How does a small protein get a grip on a surface that mixes acidic side chains, greasy patches and exposed backbone? Each asks for different chemistry, and every polar group that gets covered must give up some of its water. That is the problem posed by this site on a DUF1292 domain-containing protein from Bacillus, approached here with a 90-residue helical minibinder. All structures and outcomes that follow are computed, not measured in an experiment.

The target sequence: MKFYEVNEPYYALIKAKNDENAMTIYTDVVADDDGGLSEEITEVTEAYATIIYSRVNGEDNNVIPVKEVLEHLTNEEEMVLVIDGSLL

The starting binder: SSARARNLRIKAAKALRKSLASGDMQAFLDAVVEIVRGESDEIVDSAFSLFRKVLERRRDEIIRVLGSDEGVERLIEETKRRMYEGARLQ

Structure prediction before any mutation:
Amino acid sequence: MKFYEVNEPYYALIKAKNDENAMTIYTDVVADDDGGLSEEITEVTEAYATIIYSRVNGEDNNVIPVKEVLEHLTNEEEMVLVIDGSLL
Amino acid sequence: SSARARNLRIKAAKALRKSLASGDMQAFLDAVVEIVRGESDEIVDSAFSLFRKVLERRRDEIIRVLGSDEGVERLIEETKRRMYEGARLQ
Repeated sequence: MKFYEVNEPYYALIKAKNDENAMTIYTDVVADDDGGLSEEITEVTEAYATIIYSRVNGEDNNVIPVKEVLEHLTNEEEMVLVIDGSLL
Repeated sequence: SSARARNLRIKAAKALRKSLASGDMQAFLDAVVEIVRGESDEIVDSAFSLFRKVLERRRDEIIRVLGSDEGVERLIEETKRRMYEGARLQ
């Protein structure tokens, strides 16, 4: 499982099997590809993704519990870990 | 299970943006049913607090469509009802 970051036009951190899947997830739940998505999508390390995701507030403005962060990062589910707050 | 509830929230937020753009809040309620179809009561319980936050975040936009603050409260209650209805579908 790999991790991908997109900064523009809307921020997302995505766990996916490959970059094609990550781009599909982005366009499915974040925003349409404006022609620049393949240039904006960048593979990041698991360590980087862990740090970014661990800093996200969960429900009730508390940080996400460590066990939950680890479960999300290590399970075999492709998912959006972090999404631009303006889209929520 | 919290990963699953978070995924449902993201889908609900997208459905809400689409419904607000079209002015059709029934479309949001129909989408909610499909988003939670077949989910366990545990997942739906977790997801409702998230779906409530999705709606509250865009309260002013929803008021512009529904015409009143009371309309938003009714939408929140109907969302809850449709979530539990959808969860029981196969």

The binder meets the target with its N-terminal end, helix 1 and helix 3. Each round alters the working design, meaning the best one so far, and is judged against it.

The first round, R17V, is predicted to weaken binding to the target. The binder's R17, on helix 1, lies against target L87 and hydrogen-bonds to its backbone. Valine is much shorter and has no side-chain donor, so it presumably cannot do the same job, although the model finds no reliable placement for this variant.

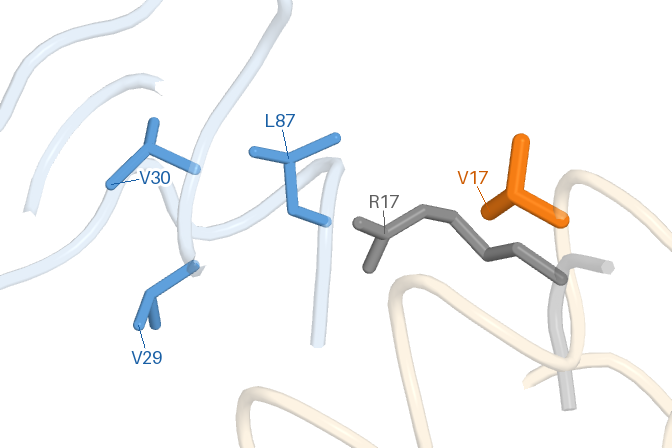
R17V near target V29, V30 and L87, with the old side chain in gray, the new one in orange and target residues in blue. Each close-up shows one of several predicted models, with close polar atoms joined by dashes; a bond that most other predictions lack is treated as absent in the text.

In terms of predicted binding, K53N is neither a gain nor a loss. The lysine, on the binder's helix 3, forms salt bridges with target E59 and D60, which neutral asparagine cannot make. That suggests these charge pairs add little in the starting design, though the variant's geometry is uncertain. K53 stays.

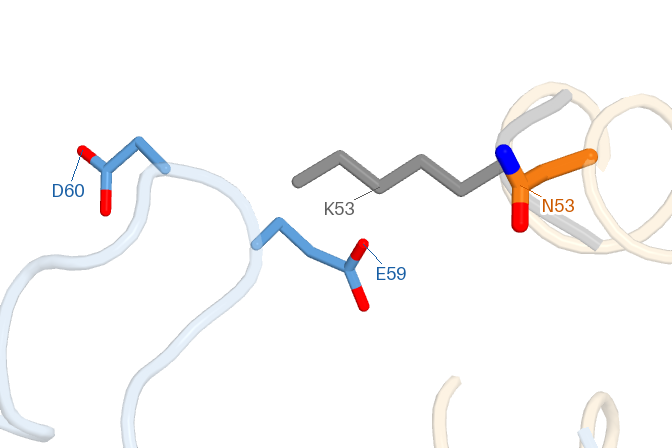
K53N beside target E59 and D60.

Per the model, binding moves downward after R17K. Lysine preserves the positive charge, so charge alone seems insufficient here. No dependable structure emerges, but a plausible reason is that arginine's flat guanidinium group offers the backbone of target L87 a reach and hydrogen-bond geometry that lysine's amine lacks.

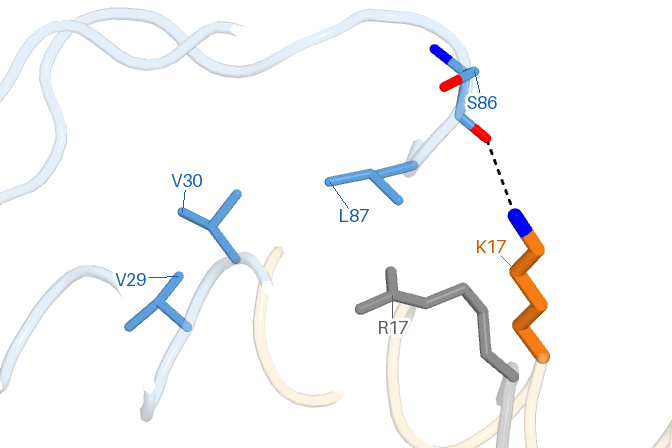
R17K with target V29, V30, S86 and L87.

Next comes A13M, and predicted binding is diminished by it. The binder's small A13, on helix 1, rests against target L88. Methionine may be hard to accommodate in the interface as it stands, but the modeled complex is too uncertain to show a clash. Alanine is retained.

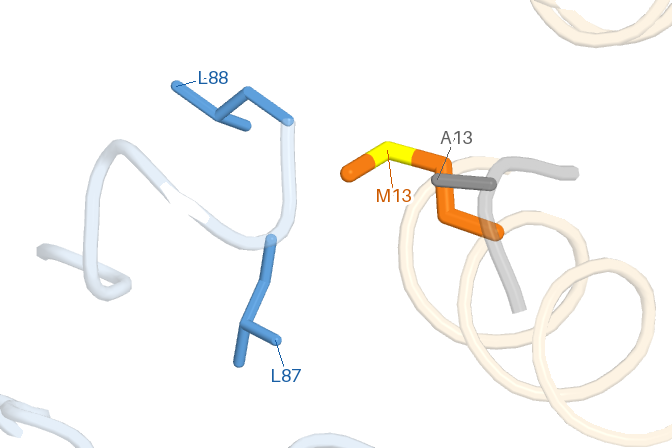
A13M next to target L87 and L88.

The K53P variant is expected to bind on par with the working design. Proline gives up the salt bridges to target E59 and D60 and finds no lasting partner. Elsewhere, binder K14 gains a salt bridge to target D32, and binder V54 meets target L88 as A13 leaves it. These shifts may offset the cost of a residue that usually strains helices. The substitution is not kept.

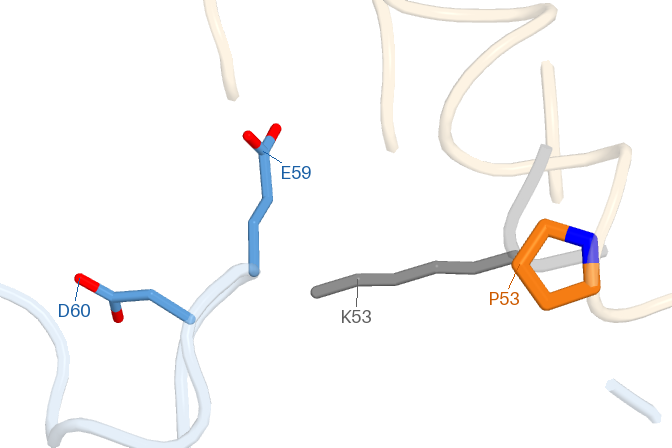
K53P beside target E59 and D60.

The model suggests that R58Q loosens binding to the target. From helix 3, the binder's R58 hydrogen-bonds to the backbone of target S86. Glutamine can donate hydrogen bonds too, but it is shorter and uncharged, either of which could matter. Where it would sit is unresolved.

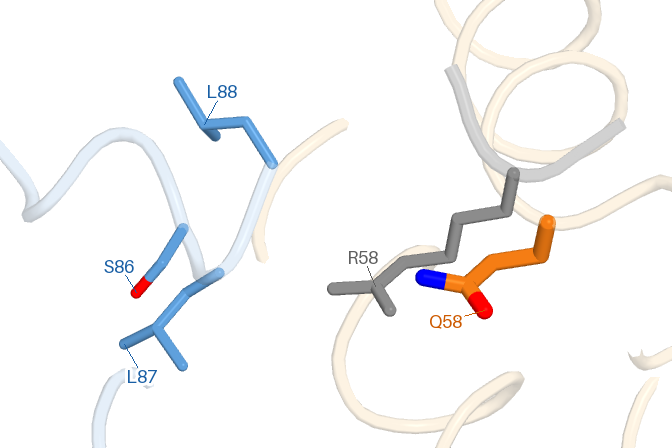
R58Q with target S86, L87 and L88.

L50M leaves predicted binding essentially unchanged. At this helix 3 position, methionine leans on target E59 just as leucine does, and binder V54 picks up a contact with target L88. One nonpolar side chain seems about as useful as the other beside this acidic residue, so L50 remains.

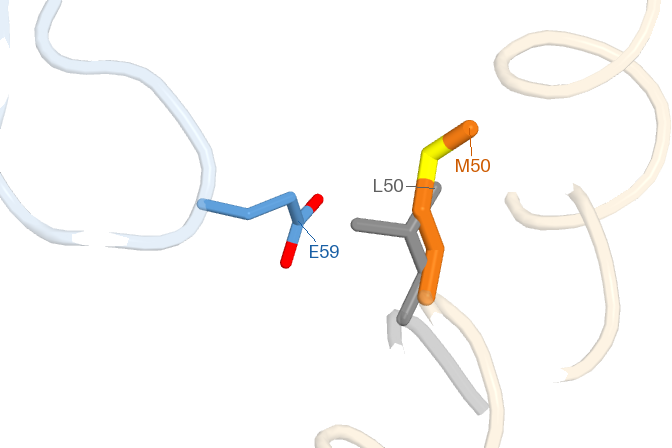
L50M against target E59.

For computed binding, R17M is a step backward from the working design. Methionine could mimic the nonpolar stem of arginine against target L87, but it cannot donate the backbone hydrogen bond. With no trustworthy structure to inspect, the inference is that a long side chain is not enough without the right tip.

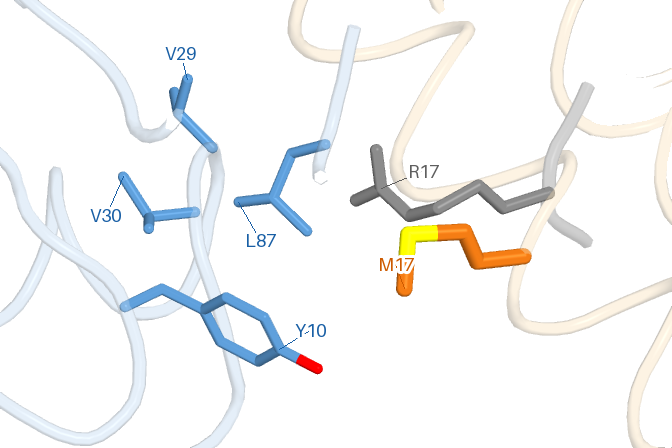
R17M among target Y10, V29, V30 and L87.

After S2D, modeled binding moves neither up nor down. In the binder's N-terminal loop, S2 hydrogen-bonds to target E68 and H72. Aspartate loses those bonds and puts a negative charge near E68. In possible compensation, binder R6 settles against target Y53 and binder N7 bonds to the backbone of target V80. The starting sequence is still the working design.

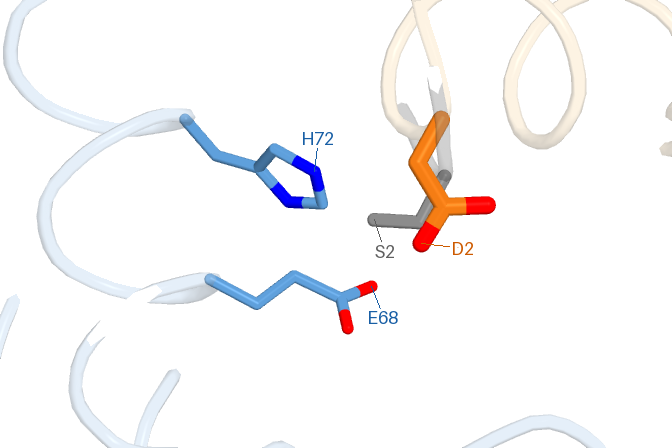
S2D near target E68 and H72.

The next round examines I10M, which enhances predicted binding. Position 10 on the binder's helix 1 faces a hydrophobic patch made of target V29, V80 and I83, and methionine touches the same residues as isoleucine. Being longer and unbranched, it may fit them more comfortably.

Its neighbors adjust as well. Binder K14 trades a hydrogen bond to the backbone of target D28 for contact with V30 and A31, binder R6 meets target H72, and binder A13 comes away from target L88. I10M is carried forward.

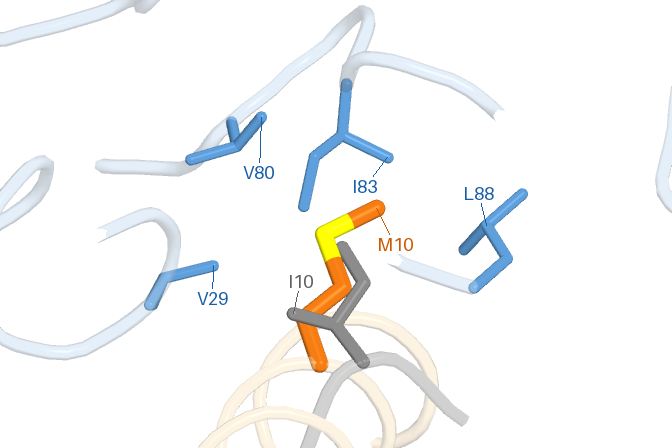
I10M with target V29, V80, I83 and L88.

On this new background, the R17M variant is expected to bind far more weakly than the working design. The binder's R17 now hydrogen-bonds to the backbones of both target V30 and L87, linking segments that are distant in sequence. The variant cannot be placed with confidence, but losing that bridge would account for the large penalty.

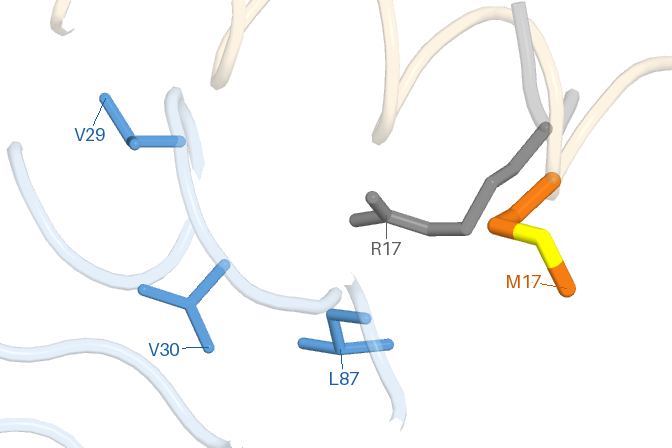
R17M near target V29, V30 and L87.

Modeling suggests that R17E also loosens binding greatly. Glutamate reverses the charge and has no donor to offer the backbone of target V30 or L87. Carbonyl oxygens that welcome arginine would tend to repel a carboxylate, though this is chemical reasoning, since the prediction settles on no clear arrangement.

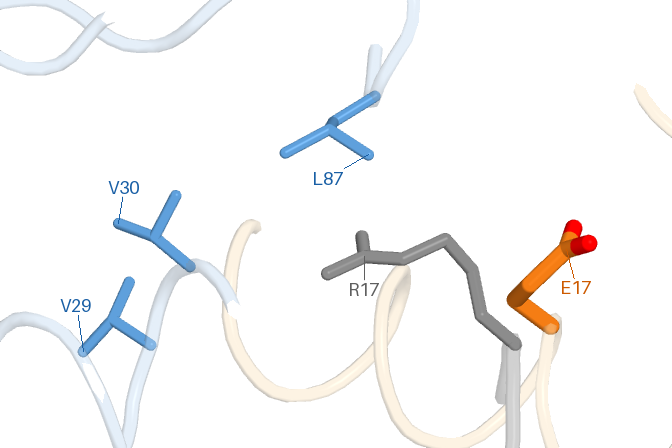
R17E near target V29, V30 and L87.

A13M, tried now with M10 in place, leaves predicted binding about where it is. Binder A13 only grazes target L87, whereas methionine reaches target L88. Binder R6 and N7 gain contacts along target E78 to V80, but R6 lets go of target Y53 and H72, and binder M10 loses target V80. The extra bulk appears to redistribute contacts without a net benefit, and it is not adopted.

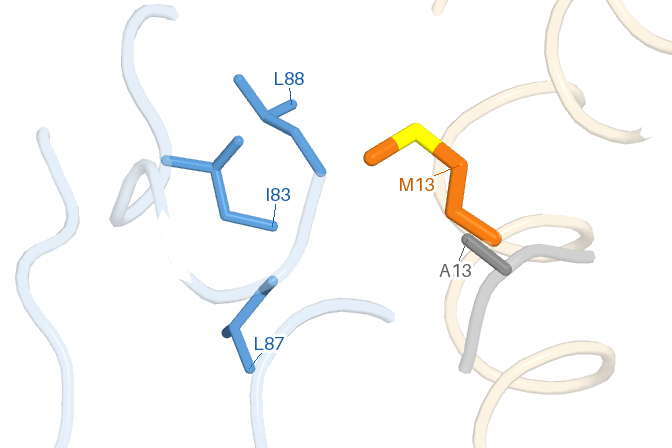
A13M with target I83, L87 and L88.

In terms of predicted binding, R58A is a setback. Alanine cannot make arginine's hydrogen bond to the backbone of target S86 and has no consistent contact of its own, while binder R6 also slips off target H72. Together with R58Q, this points to a need for a long, positively charged donor at position 58.

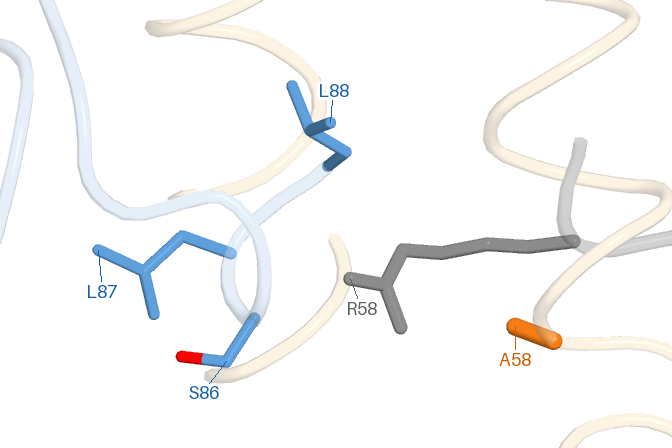
R58A with target S86, L87 and L88.

According to the model, binding falls when R17K is made in the current working design. Lysine hydrogen-bonds to the target's Y10, abandoning arginine's hold on target V30 and L87. Binder S2 gains a bond to target E68 and binder L50 touches target E59, while binder R6 loses target H72. The new contacts apparently do not make up for the backbone bridge.

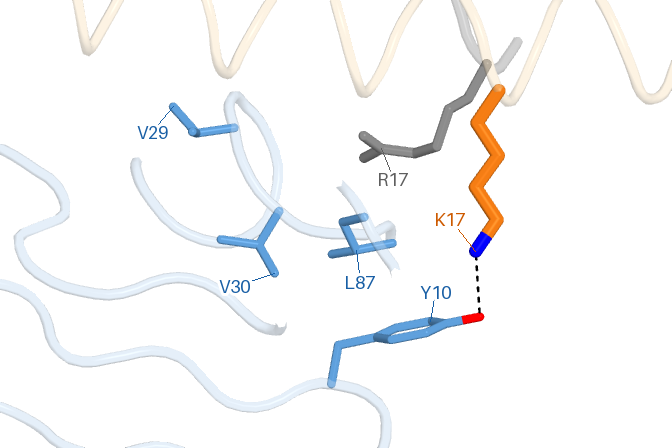
R17K among target Y10, V29, V30 and L87.

Here R6E is examined, and predicted binding is greatly enhanced by it. Early in helix 1, the binder's R6 hydrogen-bonds to target Y53 and the backbone of L81, and lies against H72. Glutamate gives all of that up and sits near the like-charged target E59. Binder K14 also loses its contact with target V29, and binder R57 its bond to the backbone of target L88.

The visible gain is next door, where binder N7 now nestles against target V80 and hydrogen-bonds to its backbone. Removing the bulky arginine may let the helix sit better against that strand, but the contacts do not readily explain so large an improvement. R6E joins I10M in the working design.

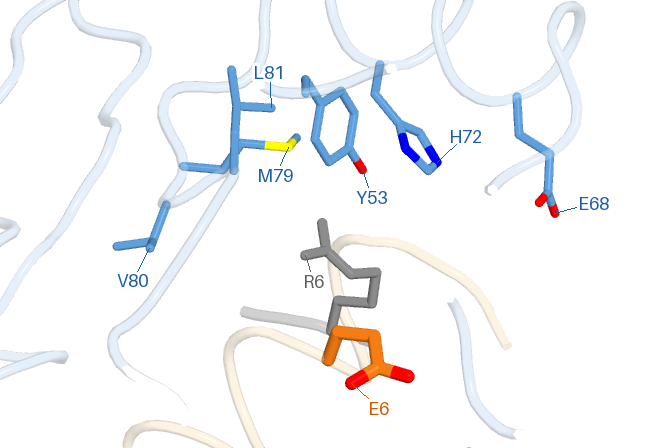
R6E with target Y53, E68, H72, M79, V80 and L81.

Made in the R6E/I10M design, the K53P variant is predicted to show much weaker binding. Proline again has no stable contact, and the salt bridge to target E59 disappears. Binder E6 moves from the vicinity of target E59 to that of E68, binder N7 stops packing against target V80, and binder K14 regains target V29.

The same substitution is neutral in the starting design, so its cost depends on context. Perhaps the lysine's charge, or an undistorted helix 3, matters more once the binder carries an acid near target E59.

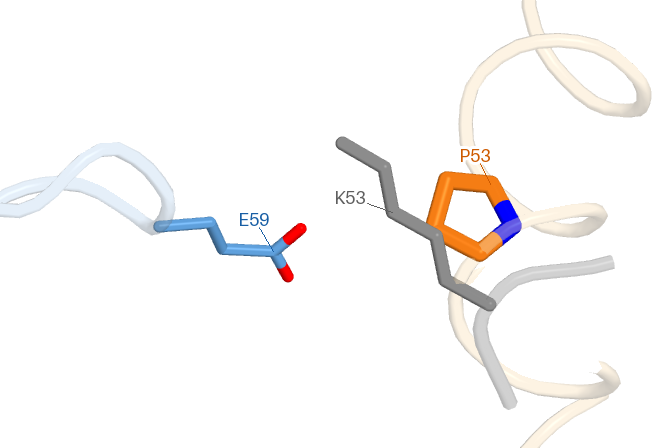
K53P beside target E59.

The modeled complex suggests that M10Y tightens binding to the target. The binder's new tyrosine keeps methionine's contacts with target V29, V80 and I83 and extends to L88. A broad aromatic ring probably covers this hydrophobic patch more fully than a slender chain can. The substitution is kept.

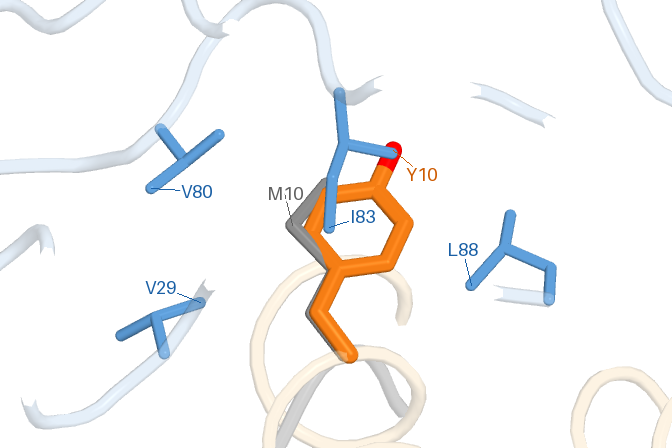
M10Y with target V29, V80, I83 and L88.

The best design overall is therefore R6E/I10Y relative to the start. It is predicted to bind far better than the starting binder, and its interface is modeled with confidence.

Its sequence: SSARAENLRYKAAKALRKSLASGDMQAFLDAVVEIVRGESDEIVDSAFSLFRKVLERRRDEIIRVLGSDEGVERLIEETKRRMYEGARLQ

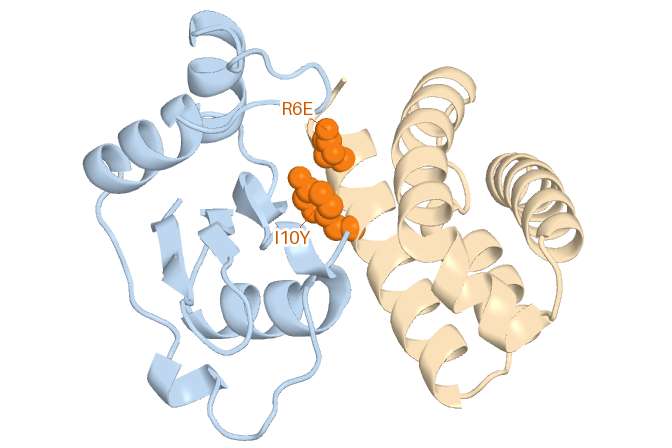
The whole final complex, with the target in pale blue, the binder in pale orange and the side chains changed by R6E/I10Y as orange spheres.

So what does this target want? The predictions favor a large hydrophobic or aromatic side chain at binder position 10, over target V29, V80, I83 and L88, with tyrosine ahead of methionine and methionine ahead of isoleucine. They also favor arginines that engage the target's backbone: R17 bridging V30 and L87, and R58 reaching S86. Every replacement tried at either position fares worse, even lysine at 17.

Around these anchors, the best model has binder A3 against target H72 and M79, N7 along M79 and V80, K11 on V29, and V54 on L88. Binder R4, R9 and K14 pair with target E77, E59 and D32, respectively, although none of these supporting positions is tested directly. At binder position 6, glutamate is strongly preferred to arginine, which may reflect the room left for N7 more than a liking for negative charge.

The substitutions tried at binder positions 2 and 50 make little difference, and methionine at 13 is neutral at best. The predictions argue against proline at 53 in the improved interface and, most consistently, against giving up the arginines at 17 and 58.